Biochemist: The target is a DUF2945 domain-containing protein from Actinomadura bangladeshensis.

Target sequence: MEQFSVGDHVRWNSEAGYVEGVIIKKHTKDVEYKGHMRRCSKDDPQYEIQSDKTDHVAMHKGKALTKL

Starting nanobody, numbered sequentially along the chain: QVQLVESGGGLVQAGGSLRLSCAASGRTFIVKNVGWFRQAQGKEREFVATIKLKSGSTYYTNSVKGRFTISRDDATNTVYLQMNSLKPEDTAIYYCAAALGRLSERRILEDDVNYWGQGTQVTVSS

Structural biologist: Every structure and change in binding we discuss is computed, not measured.

Biochemist: Is the nanobody's R27S variant, in CDR1, a predicted improvement over the starting design?

Structural biologist: No, it's a step backward. R27 hydrogen-bonds to the backbone of target G7, and with serine no reliable binding pose emerges. Serine may be too short to supply that bond. The starting design remains our template.

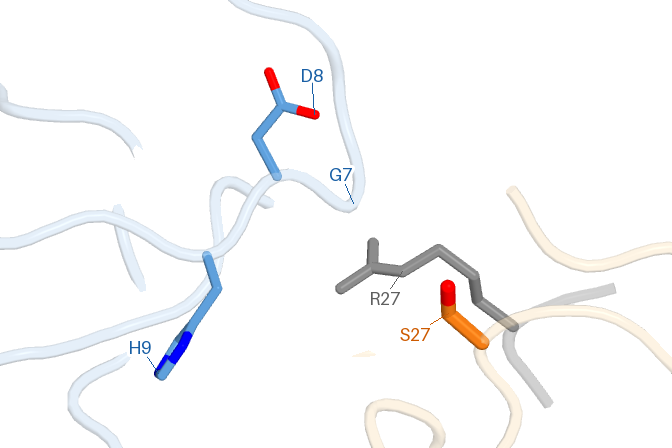
R27S near target G7, D8 and H9, with the old side chain gray, the new one orange and target residues blue. These views use one predicted model apiece and draw its polar contacts as dashes; only those that persist from model to model count as bonds in the text.

Biochemist: Would G101R, in CDR3, bind better or worse than the template?

Structural biologist: Better, by prediction. Glycine only grazes target I24 and Q50, while arginine rests against I24 and V57. Its long hydrocarbon stem probably covers nonpolar surface that glycine leaves bare. This candidate becomes the template.

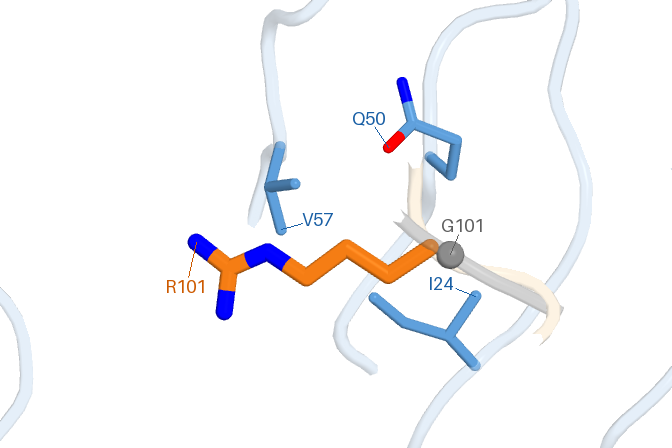
G101R with target I24, Q50 and V57.

Biochemist: I'm worried that L100Y, next door, might wreck binding. Should I be?

Structural biologist: Yes, binding is predicted to worsen. Leucine lightly brushes target V6, G7, V22, I23, I24 and Q50. Tyrosine presses against V6 and G7, but the nanobody's Q1 and Y115 lose their hydrogen bonds to the V6 backbone, and Q1 leaves G7. The ring seems to crowd its neighbors out, so leucine stays.

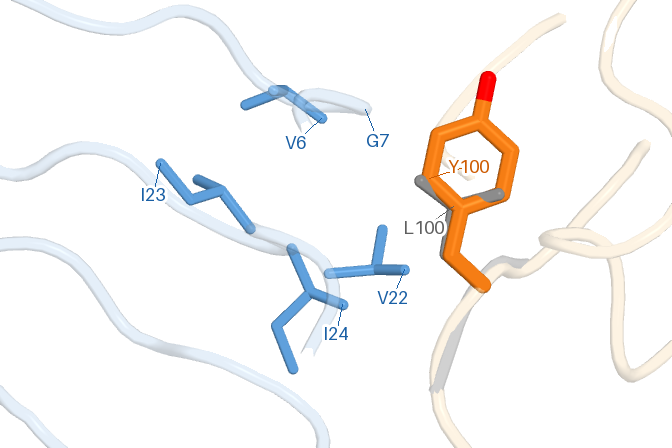
L100Y with target V6, G7 and V22 to I24.

Biochemist: Does K54S in CDR2, with R102F and S104K in CDR3, improve on the template?

Structural biologist: No, it's predicted to be on par, so none is kept. Nanobody position 54 has no lasting contact either way. F102 preserves the main-chain hydrogen bond and packing with target Q50, but exchanges arginine's contact with D55 and bond to the D52 backbone for contact with T54. Position 104 loses its hydrogen bond to D55, and the nanobody's R101 shifts from V57 to Q50. Gains and losses may cancel.

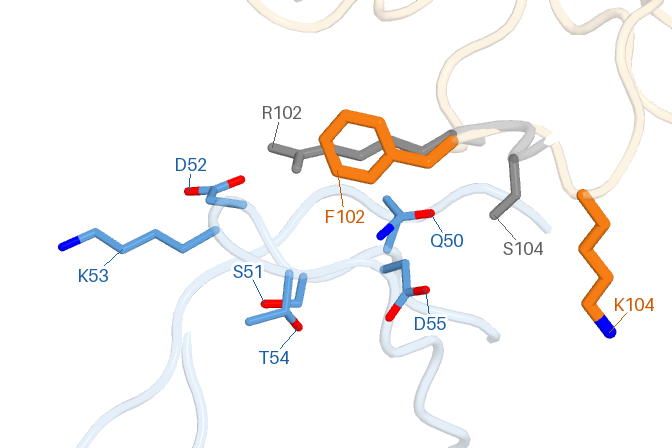
R102F and S104K with target Q50 through D55.

Biochemist: Would L100F, R101Y and R102S together bind better or worse?

Structural biologist: Far worse, the prediction says, and we keep the template. The arginines it replaces touch target I24, V57, Q50, D52 and D55. With three consecutive CDR3 residues changed, the nanobody has no dependable placement, and I can't single out a culprit.

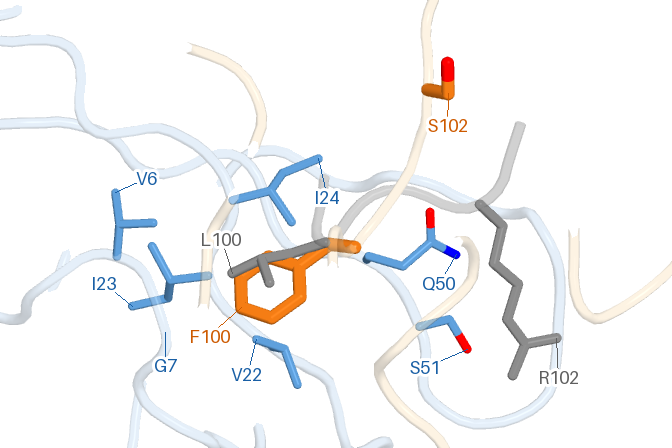
L100F and R102S with target V6, G7, V22 to I24, Q50 and S51.

Biochemist: Should I worry about R102K on its own?

Structural biologist: No, it's expected to enhance binding. Lysine retains the main-chain bond and packing with target Q50 and the bond to the D52 backbone. It gives up contact with D55 but adds a hydrogen bond to the T54 backbone. Its compact ammonium tip may fit among this loop's carbonyls better than arginine's broad, flat end. We carry it forward.

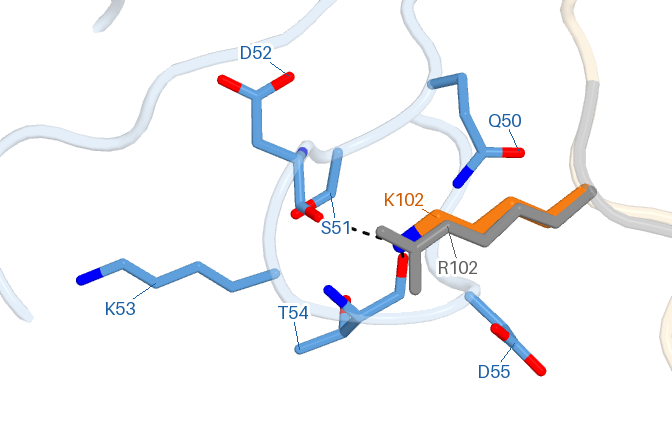
R102K with target Q50 through D55.

Biochemist: Is R27K with K52Y and S104K, one substitution in each CDR, an improvement?

Structural biologist: Yes, a predicted improvement, and all three enter the template. K27 preserves the bond to the target's G7 backbone, and nanobody position 52, in CDR2, has no stable contact before or after. Where S104 hydrogen-bonds to target D55, K104 lies against it and forms a salt bridge. The nanobody's L100 also settles onto I24, and K102 adds a bond to the S51 backbone. The charge pair is an appealing explanation, but no substitution is isolated, and S104K makes no such bridge alongside F102.

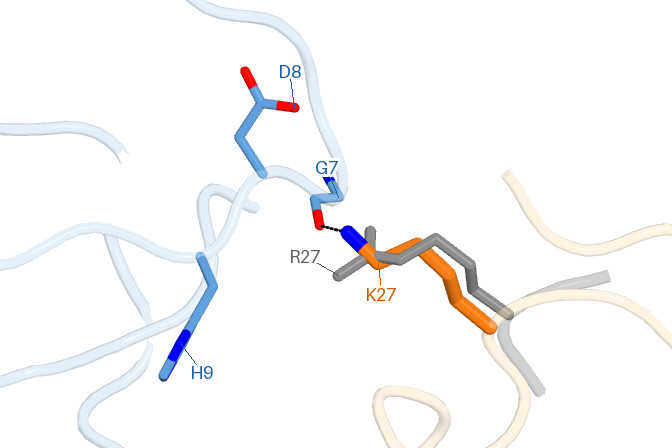
R27K with target G7, D8 and H9.

Biochemist: Would R101T bind better or worse than this template?

Structural biologist: Much worse, as modelled. Threonine still touches target I24 but loses V57. Spanning both apparently takes a long side chain, which also fits arginine's advantage over glycine. R101 stays.

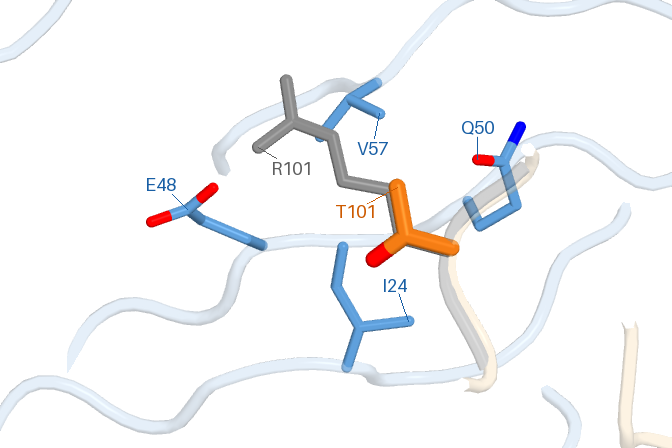
R101T with target I24, E48, Q50 and V57.

Biochemist: Might N114H, toward the end of CDR3, damage binding?

Structural biologist: Yes, it's predicted to weaken it. Histidine keeps asparagine's contact with target V6 and its bond to the I24 backbone, and adds packing against I24. The nanobody's F29 and K102 also gain contacts with target H9 and T54. But L100 leaves I24, R101 leaves V57, and D111 loses its salt bridge to target K25. Accommodating the ring seems to cost more than it earns, so we keep asparagine.

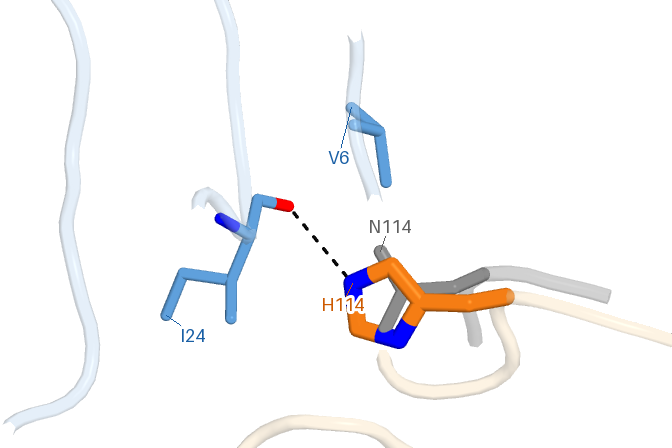
N114H with target V6 and I24.

Biochemist: Is N114H an improvement on the template when combined with K104R and Y115W, also in CDR3?

Structural biologist: No, it's a large predicted step backward, and we drop it. H114 makes the same contacts as before. R104 retains the salt bridge to target D55 but not the packing, and W115 loses tyrosine's light touch on V6 and G7. The nanobody's K102 gains contact with T54 and D55, while R101 leaves V57 and pairs with E48. The blame can't be apportioned from this candidate.

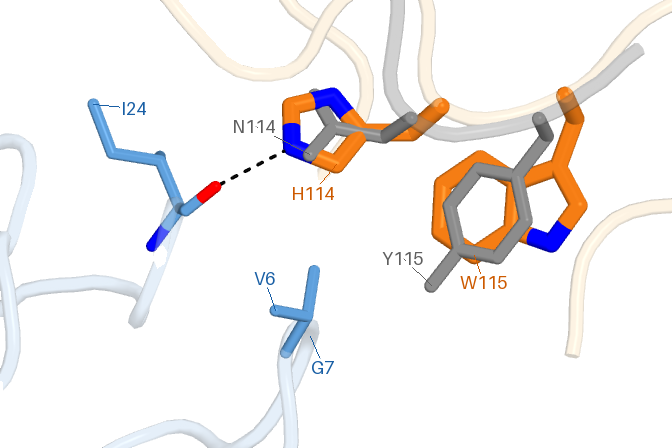
N114H and Y115W with target V6, G7 and I24.

Biochemist: Would Y115P alone bind better or worse?

Structural biologist: Far worse in the prediction, with no convincing pose, so tyrosine stays. Its slight contact with target V6 and G7 hardly explains that. Proline restricts the backbone and lacks an amide hydrogen, so it might distort the base of CDR3 beside N114.

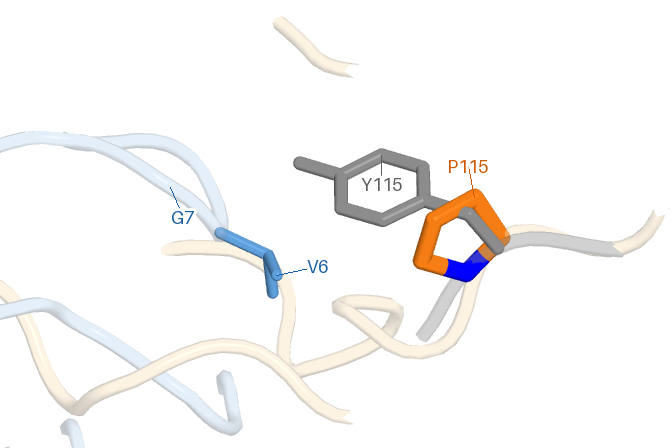
Y115P laid onto the template's pose, with target V6 and G7.

Biochemist: I'm uneasy about L100F by itself. Should I be?

Structural biologist: Yes, computed binding drops sharply. Leucine sits against target I24, whereas phenylalanine lies against V6, G7 and V22. The neighboring R101 loses V57 and gains a salt bridge to target E48, but comes close to the like-charged K25. As with tyrosine, a ring here seems to disturb the surrounding contacts. We keep leucine.

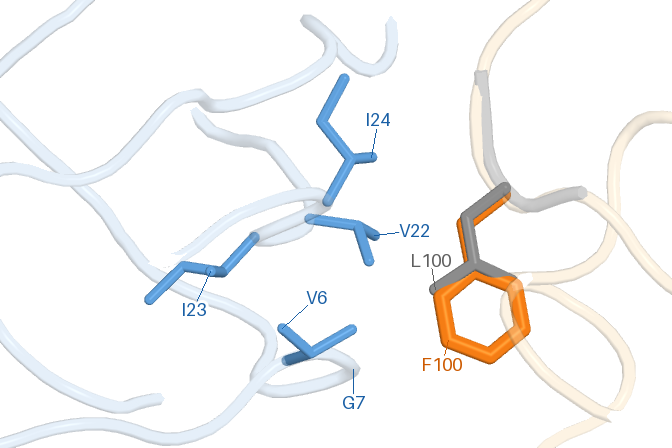
L100F with target V6, G7 and V22 to I24.

Biochemist: Does the CDR3 combination A99S, K102R and R106N beat the template?

Structural biologist: No, it's predicted to fall far behind. Nanobody positions 99 and 106 have no persistent target contact in either form. R102 gains packing and a salt bridge with target D55 but loses the bonds to the S51 and T54 backbone, and R101 approaches the target's positive K25. That agrees with the earlier preference for lysine, though the other substitutions could affect the loop's shape. None is kept.

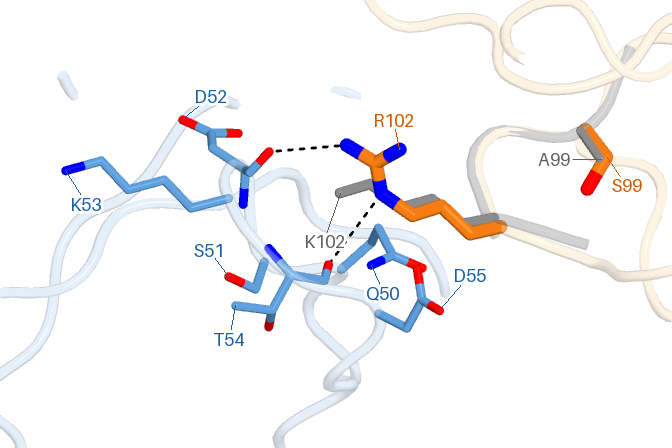
K102R and A99S with target Q50 through D55.

Biochemist: Would L100F, R101Y and N114R together bind better or worse?

Structural biologist: The prediction is much worse, with no trustworthy pose, so the template stands. All three original residues engage target I24, with R101 also reaching V57 and N114 touching V6. L100F is already unfavorable alone, so we learn little about the other two.

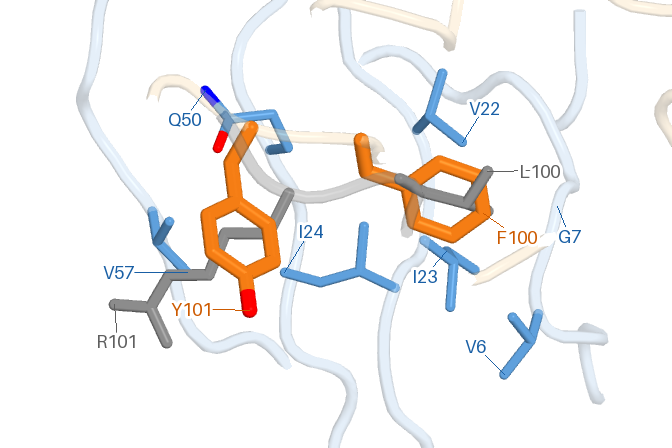
L100F and R101Y with target V6, G7, V22 to I24, Q50 and V57.

Biochemist: Could K27R with L100S and R101K ruin binding?

Structural biologist: Yes, binding is expected to suffer badly, and the nanobody finds no clear placement. Both lysine and arginine at 27 can bond to target G7 in earlier designs, so I suspect the changes over I24 and V57. Serine removes most of leucine's nonpolar surface, and lysine may not replace R101 despite sharing its charge. Their effects can't be separated, and we keep none.

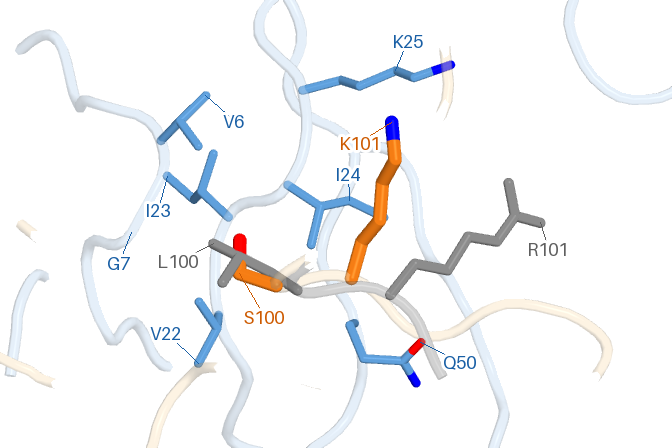
L100S and R101K laid onto the template's pose, with target V6, G7, V22 to K25 and Q50.

Biochemist: Is L100I an improvement?

Structural biologist: No, it's a big step backward in the model, which gives no reliable pose. Isoleucine matches leucine in size and is similarly nonpolar, but branches closer to the backbone. That may spoil the fit against target I24 or the loop's conformation. Leucine stays.

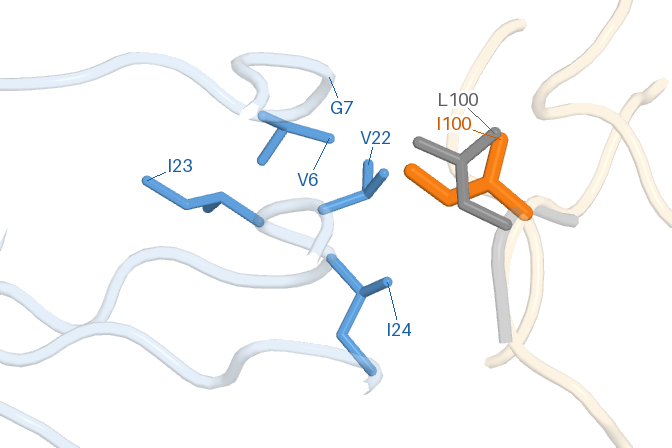
L100I with target V6, G7 and V22 to I24.

Biochemist: Would K104R alone bind better or worse?

Structural biologist: Neither; it's predicted to be about the same, so the template is unchanged. Arginine reproduces lysine's packing and salt bridge with target D55, and the nanobody's K102 picks up contact with D55 too. Either long, positive side chain seems to serve.

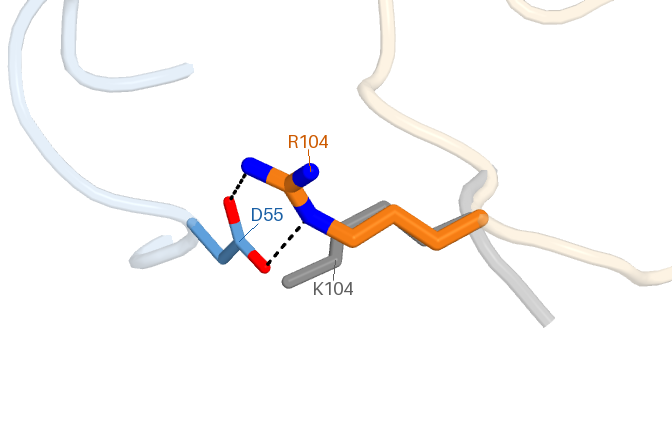
K104R with target D55.

Biochemist: Which design comes out best overall?

Structural biologist: The one carrying R27K, K52Y, G101R, R102K and S104K. It is predicted to bind far better than the starting nanobody, and its interface is modelled with confidence.

Its sequence: QVQLVESGGGLVQAGGSLRLSCAASGKTFIVKNVGWFRQAQGKEREFVATIYLKSGSTYYTNSVKGRFTISRDDATNTVYLQMNSLKPEDTAIYYCAAALRKLKERRILEDDVNYWGQGTQVTVSS

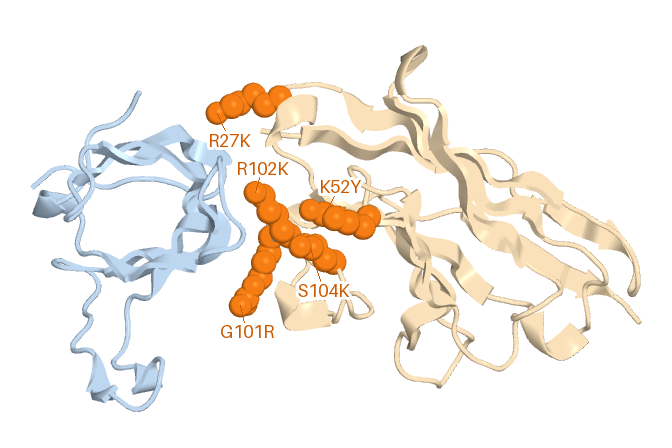
The final complex, with the target pale blue, the nanobody pale orange and side chains that differ from the start as orange spheres.

Biochemist: So what does this target want from a binder?

Structural biologist: The predictions favor a CDR3 that covers the target's nonpolar I24 and V57 and hydrogen-bonds to the nearby backbone. That means leucine at binder position 100 against I24, a long arginine at 101 spanning I24 and V57, and lysine at 102 bonding to the backbone of S51, D52 and T54 while its own main chain bonds to Q50. Asparagine at 114 touches V6 and bonds to the I24 backbone.

They also favor complementary charges, with binder lysine or arginine at 104 facing target D55 and binder D111 facing target K25. In CDR1, a long hydrogen-bond donor at 27 reaches the G7 backbone, while I30 rests on G7 and V22.

They argue against aromatic rings or isoleucine at 100, short side chains at 27 or 101, histidine at 114 and proline at 115. An added contact or salt bridge is no guarantee of better predicted binding when established contacts are lost along the way.